Student: The target is the medium/long-chain acyl-CoA thioesterase YigI from Pseudomonadota, with this sequence: MSKQLTLAEMQAMIVQSRFHQLFRPQVLKIAYDPLQLVIKMVMREEFERQPGTKQWHGGAISAIIDTTGCYGLALLAAEPLPTINFRTDYLRPAIGTDLTATATVRQAGRRIGVVDVDVTDDAERLIAVGRACYSINPPLPNT

The starting minibinder is: SLDDVSPEDKALFRAYFNELIDEGYDDYLPIFQKIRKGMAEAGSDLSWRQAQLLNVELVRENNQ

All structures and binding outcomes here are computed, not measured. What happens in the first candidate, binder Leu53 to Val?

Tutor: Predicted binding is weaker. Leu53, in helix 3, only grazes target Ala78, yet with valine the binder has no reliable placement. Valine suits helices less well than leucine, which may matter more than that faint contact.

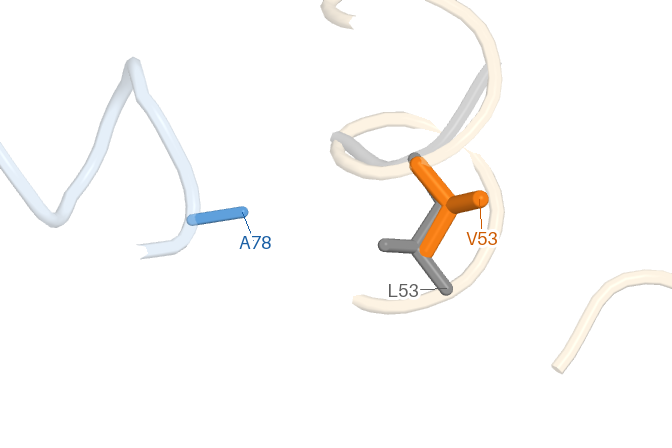
Leu53 to Val near target Ala78, overlaid on the earlier pose, with the old side chain gray, the new one orange and the target blue. The close-ups each come from a single predicted structure, whose polar contacts are dashed; only those that persist from model to model count as bonds in the text.

Student: What about Trp48 to Gln, in the same helix?

Tutor: Predicted affinity decreases sharply. Trp48 rests against target Gln4, Leu5, Tyr32 and Leu35, and hydrogen bonds to the backbones of Lys3 and Leu75. Glutamine leaves the binding mode uncertain, probably because it cannot fill this largely hydrophobic site.

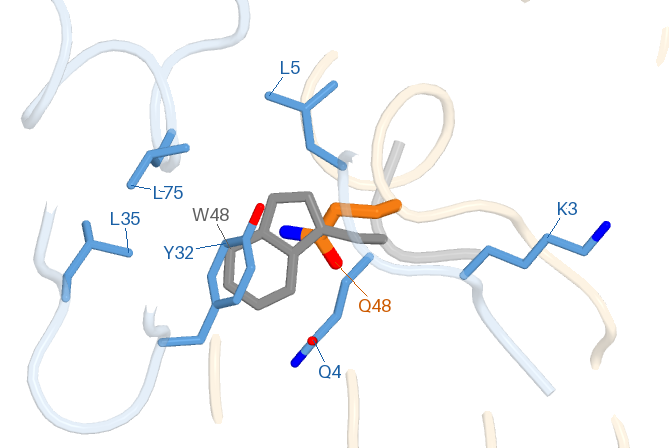
Trp48 to Gln among target Lys3, Gln4, Leu5, Tyr32, Leu35 and Leu75.

Student: And Asp27 to Leu, in the loop before helix 2?

Tutor: That is predicted to diminish binding greatly. Asp27 lies against target Gln107 and hydrogen bonds to the backbone of target Ala108. A leucine side chain cannot make that bond, which may be why no convincing complex emerges.

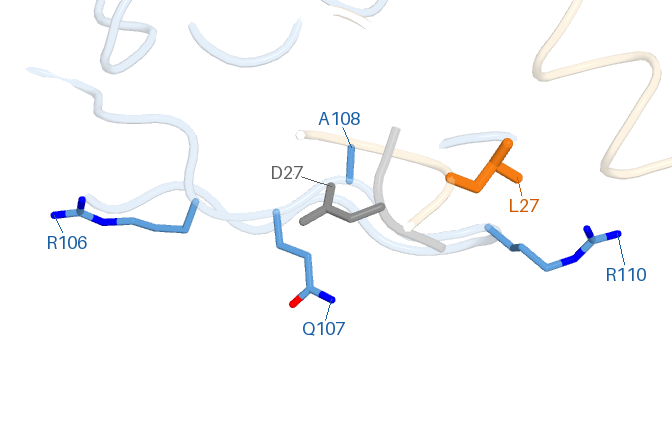
Asp27 to Leu, overlaid on the earlier pose, with target Arg106, Gln107, Ala108 and Arg110.

Student: How does Arg60 to Phe fare, in helix 3?

Tutor: It is expected to be a much weaker binder. Arg60 forms a salt bridge with target Glu79. Phenylalanine has no charge to offer, and the binder's position becomes uncertain, suggesting that the pairing helps anchor it.

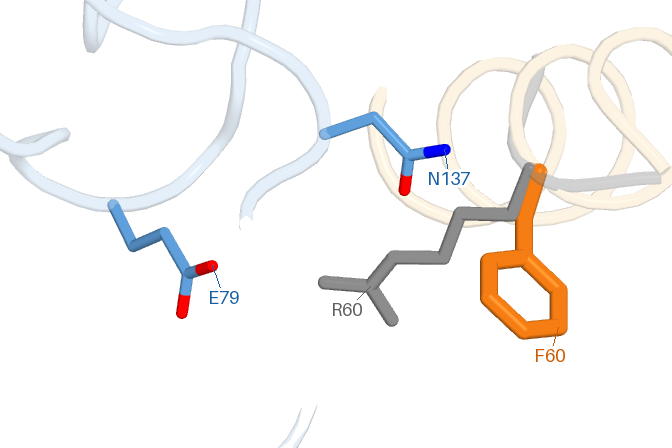
Arg60 to Phe, overlaid on the earlier pose, with target Glu79 and Asn137.

Student: One helical turn earlier, what does Val56 to Leu do?

Tutor: The modelled interface deteriorates. Val56 sits against target Ala77. The longer leucine may fit that spot poorly, but the complex is too uncertain to show how.

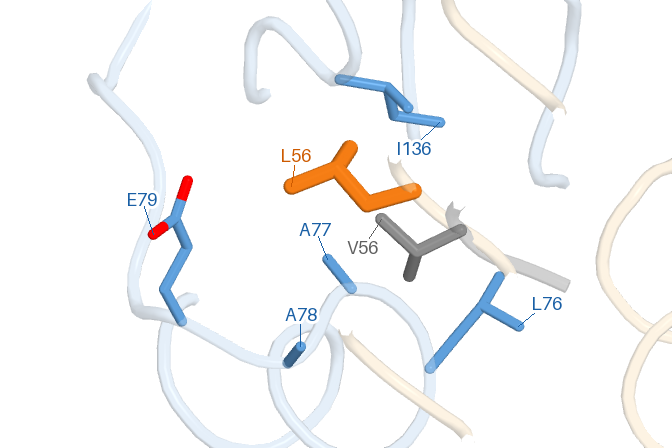
Val56 to Leu beside target Leu76, Ala77, Ala78, Glu79 and Ile136.

Student: What comes of Pro30 to Val, in helix 2?

Tutor: Predicted binding is much stronger, and this becomes the best design so far. Neither residue keeps a contact with the target, but neighboring binder Leu29 now reaches target Leu76. Removing proline's ring frees the backbone and restores its amide hydrogen, so the helix may settle differently, though that is an inference.

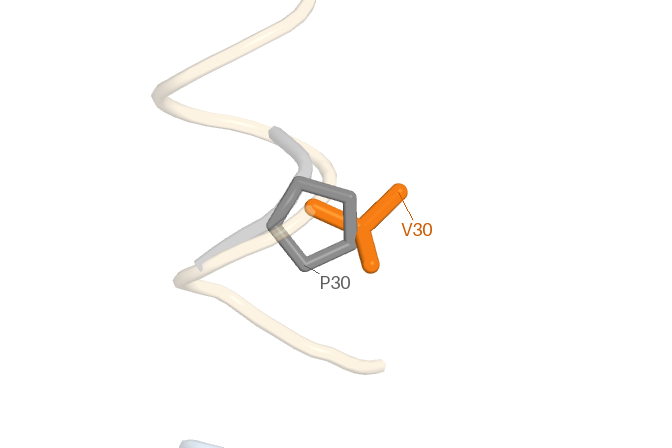
Pro30 to Val, with no target residue close enough to draw.

Student: With Val30 carried forward, what about Asn63 to Glu, at the end of helix 3?

Tutor: Predicted affinity decreases steeply. Asn63 lies against target Arg110 and hydrogen bonds with it, including to its backbone. Glutamate might seem a natural partner for arginine, but it yields no dependable arrangement. Perhaps the site needs asparagine's shorter reach or its ability to donate a hydrogen bond.

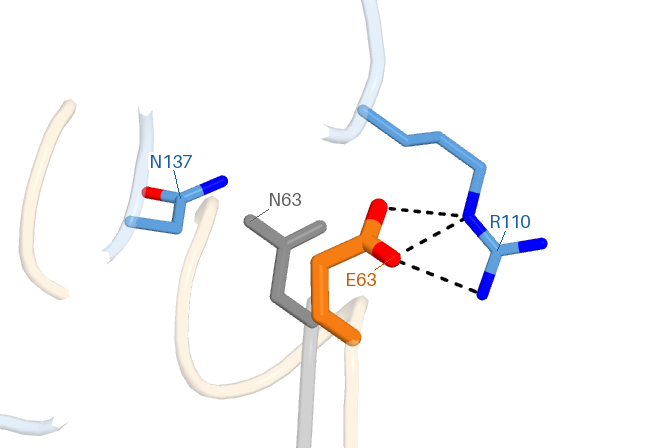
Asn63 to Glu with target Arg110 and Asn137.

Student: And Tyr28 to Phe, at the start of helix 2?

Tutor: This candidate is expected to bind far more weakly. Tyr28 lies over target Ala108 and Gly109, sharing a backbone hydrogen bond with Ala108. Phenylalanine lacks only the hydroxyl, yet the binder can no longer be placed reliably. The contacts do not explain why that group matters so much.

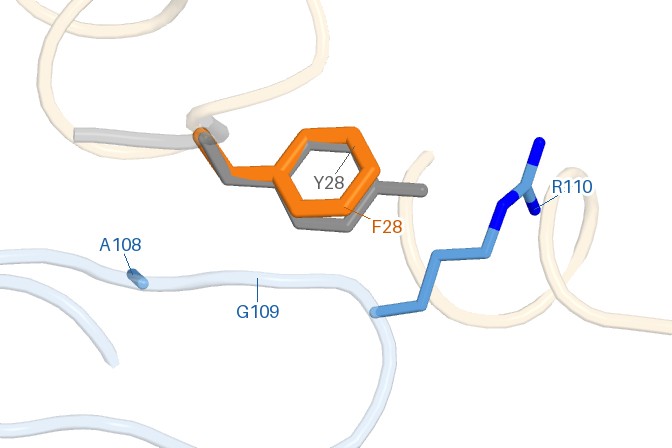
Tyr28 to Phe with target Ala108, Gly109 and Arg110.

Student: Further along that helix, how does Ile35 to Thr do?

Tutor: It is predicted to diminish binding. Neither side chain steadily touches the target, but binder Leu29 loses its contact with target Leu76. A smaller, more polar residue may disturb the binder's own packing.

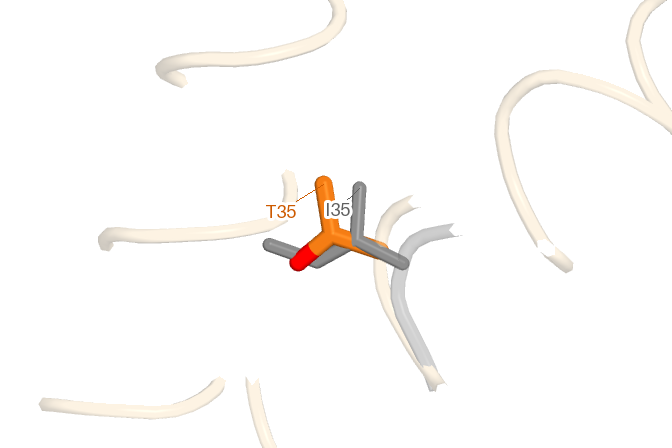
Ile35 to Thr, with no target residue within drawing range.

Student: What about Glu41 to Asp, also in helix 2?

Tutor: Predicted binding is essentially unchanged. Both residues are acidic and neither engages the target consistently. The best design so far keeps Glu41.

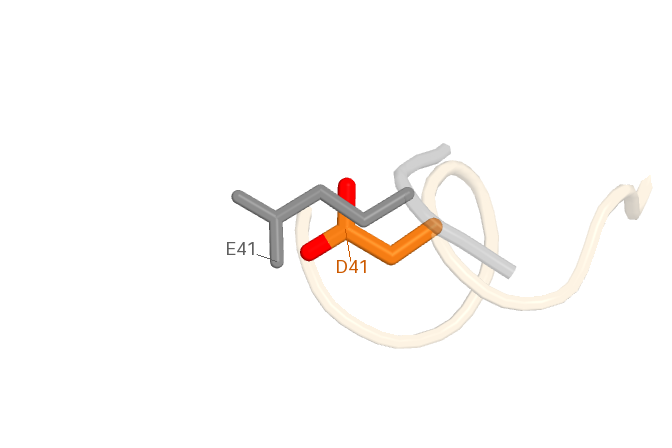
Glu41 to Asp, with no target residue near enough to show.

Student: Back in helix 3, what happens with Val56 to Tyr?

Tutor: Predicted affinity decreases. Tyrosine keeps the contact with target Ala77, adds Glu79 and Leu81, and hydrogen bonds to the backbone of Ile136. Elsewhere, binder Tyr28 gains target Arg110, while binder Leu29 loses target Leu76. Extra contacts need not mean a better fit: together with the leucine result, this suggests that bulk here is costly.

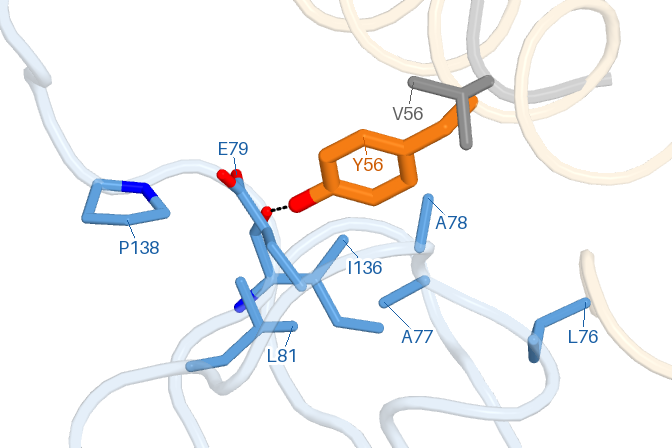
Val56 to Tyr among target residues including Ala77, Glu79, Leu81 and Ile136.

Student: How does Trp48 to Tyr turn out?

Tutor: The modelled interface improves greatly, making this the best design so far. Tyrosine preserves the hydrogen bonds to the backbones of target Lys3 and Leu75 and the packing against Gln4, Leu5 and Tyr32, and it leans on Leu75 in place of Leu35. Binder Gln33 picks up target Leu35, while binder Leu29 trades target Leu76 for Arg106. Given the glutamine result, the site seems to favor an aromatic ring, and the smaller one may let its neighbors seat better.

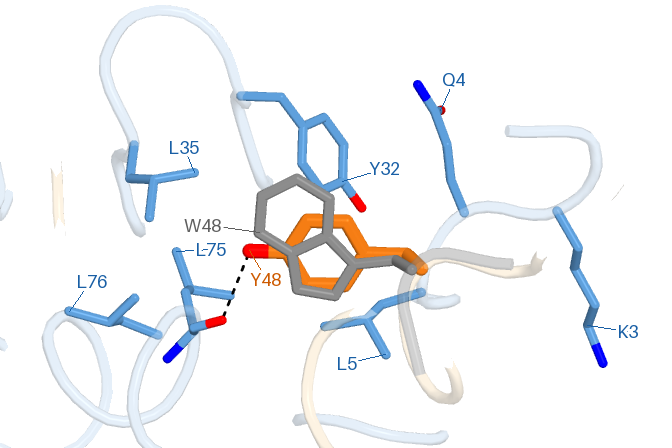
Trp48 to Tyr among target Lys3, Gln4, Leu5, Tyr32, Leu35, Leu75 and Leu76.

Student: With Val30 and Tyr48 both in place, what does Pro7 to Glu do?

Tutor: Predicted affinity stays about level, so Pro7 remains. This position is in helix 1, and neither residue makes a lasting contact with the target. Replacing a proline is not automatically helpful.

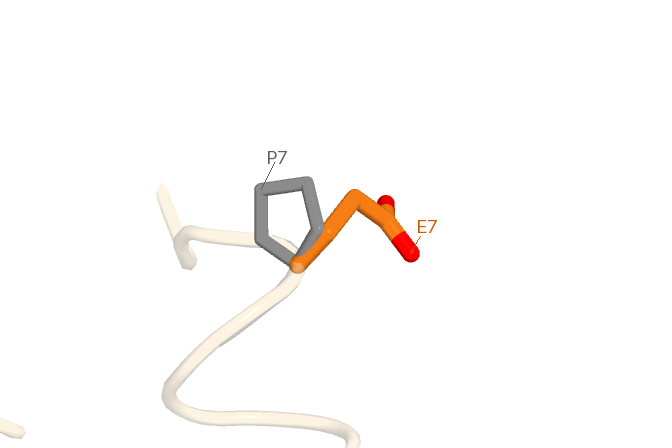
Pro7 to Glu, with no target residue close enough to draw.

Student: And Arg49 to Met, in helix 3?

Tutor: Predicted binding is far weaker. In the best design so far, Arg49 hydrogen bonds to the backbone of target Ala78. Methionine is also long, but its side chain cannot donate that bond, a plausible reason why the binder finds no clear position.

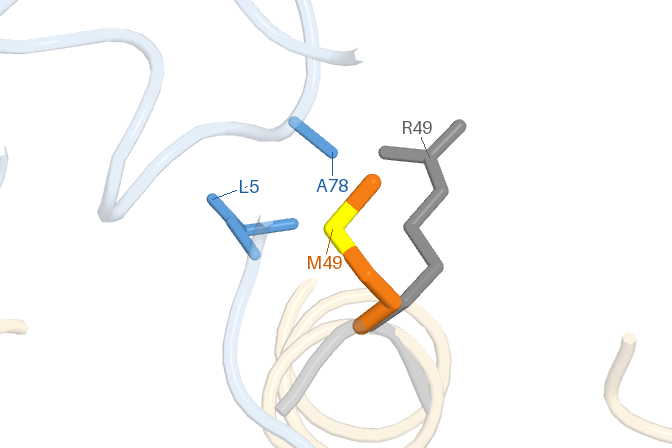
Arg49 to Met, overlaid on the earlier pose, with target Leu5 and Ala78.

Student: What does the substitution Tyr28 to His give?

Tutor: A binder expected to be weaker. Histidine retains the backbone hydrogen bond with target Ala108 but loses the packing against Ala108 and Gly109. Since phenylalanine also falls short, tyrosine's combination of ring size and polar tip may be what suits this spot.

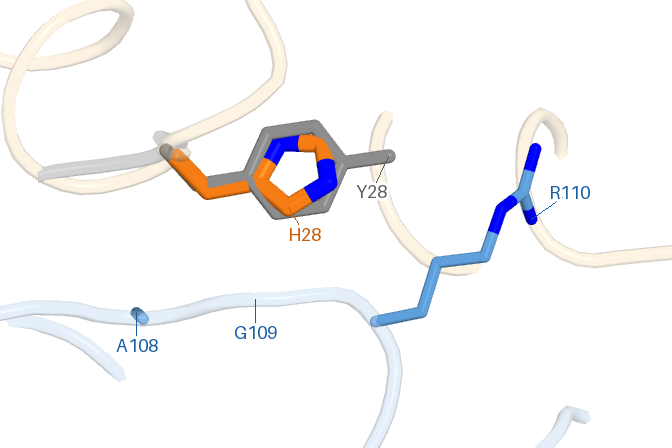
Tyr28 to His with target Ala108, Gly109 and Arg110.

Student: What about Gln64 to Ile, at the binder's C terminus?

Tutor: The modelled interface deteriorates markedly. Both residues merely brush target Arg110, so the contacts leave this large effect unexplained.

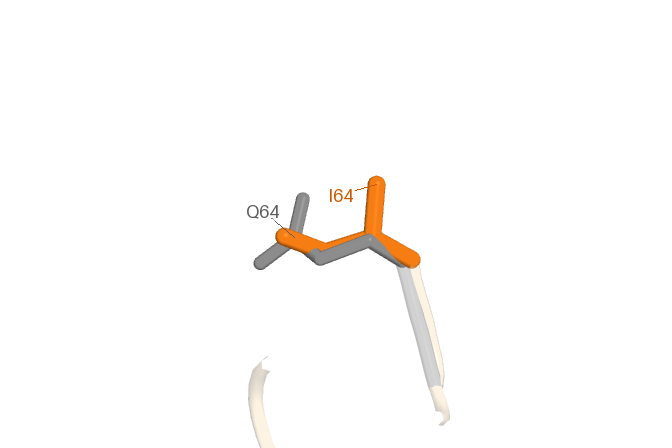
Gln64 to Ile, with no target residue within drawing range.

Student: How does Arg60 to Tyr fare?

Tutor: It is predicted to diminish binding severely. The charge that pairs with target Glu79 is gone, and no trustworthy complex emerges. Both aromatic replacements behave alike, which points to the salt bridge, although poor accommodation of a ring could contribute.

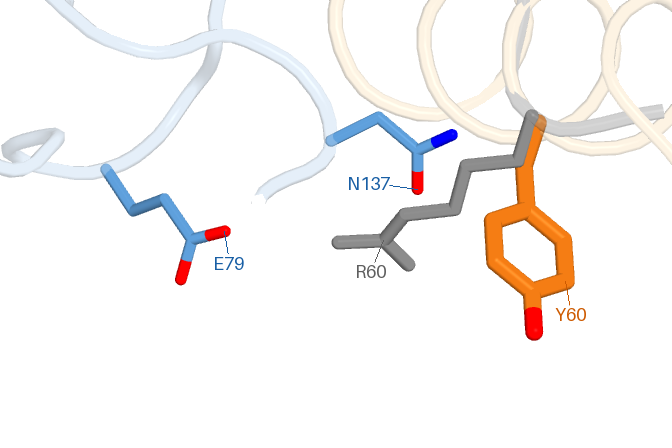
Arg60 to Tyr, overlaid on the earlier pose, with target Glu79 and Asn137.

Student: And Gln33 to Glu, in helix 2?

Tutor: Predicted affinity decreases greatly. Binder Gln33 hydrogen bonds to the backbone of target Tyr32 and rests against target Leu35. Glutamate loses both contacts and puts a negative charge near target Asp33, where repulsion is likely. Binder Arg36 gains a salt bridge with that aspartate, apparently too little to compensate.

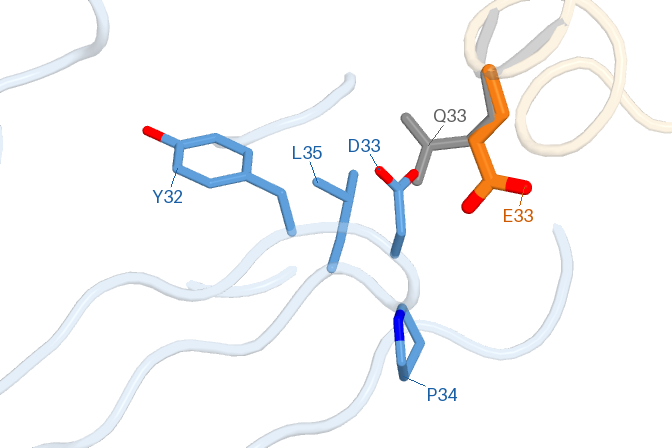
Gln33 to Glu with target Tyr32, Asp33, Pro34 and Leu35.

Student: What does Ile35 to Thr do now that the binder carries Tyr48?

Tutor: Predicted binding is again weaker. Position 35 still has no stable contact with the target, though the backbone of binder Ser44 gains a hydrogen bond to target Lys3. This time binder Leu29 has no contact with target Leu76 to lose, so an effect on the binder's own fold better fits both results.

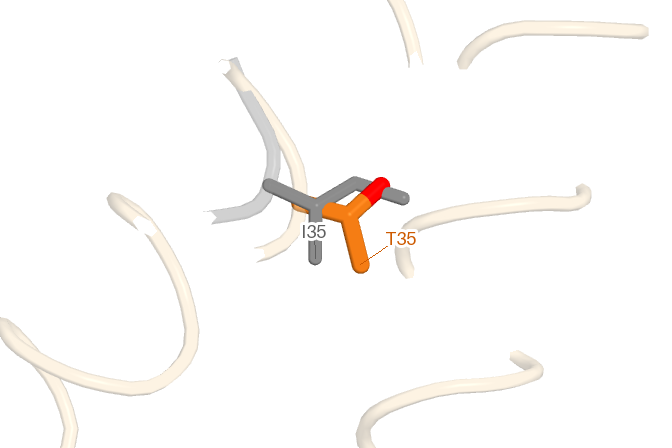
Ile35 to Thr, with no target residue near enough to show.

Student: Which design is best overall?

Tutor: The one combining Pro30 to Val and Trp48 to Tyr. Its interface is modelled with confidence, and its predicted binding is much stronger than the starting design's. Its sequence is: SLDDVSPEDKALFRAYFNELIDEGYDDYLVIFQKIRKGMAEAGSDLSYRQAQLLNVELVRENNQ

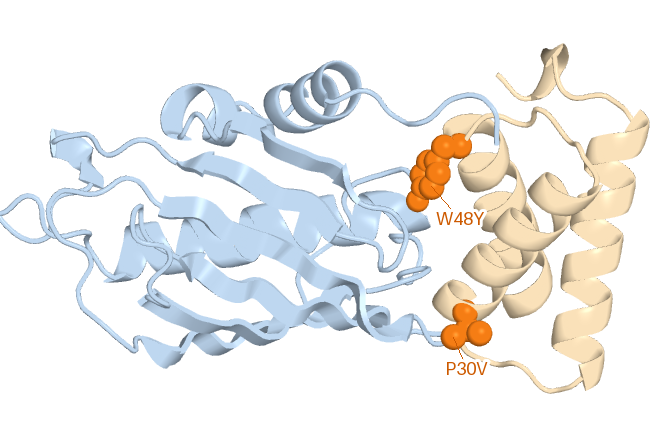
The final complex, with the target pale blue, the binder pale orange, and binder Val30 and Tyr48 as orange spheres.

Student: So what does this target want from a binder?

Tutor: The predictions favor an interface carried by helices 2 and 3 and their adjoining loops, with many hydrogen bonds to the target's backbone. In helix 3, they favor an aromatic residue at 48, preferably tyrosine, against target Leu5, Tyr32 and Leu75, and a compact valine at 56 against target Ala77. Arg49 suits the backbone of target Ala78, Arg60 the charge of target Glu79, and the neutral amide of Asn63 target Arg110. Binder Gln52 also bonds to the backbones of target Ala74 and Leu75, though no substitution tests it.

Around helix 2, they favor Asp27 as a hydrogen bond acceptor for target Ala108, Tyr28 covering target Ala108 and Gly109, and Gln33 as a neutral donor to target Tyr32. Away from direct contact, they prefer valine to proline at 30 and isoleucine to threonine at 35.

They argue against removing those polar partners, enlarging binder position 56, placing glutamate at 33 or 63, and assuming that lightly contacting residues such as binder Leu53 and Gln64 are free to change.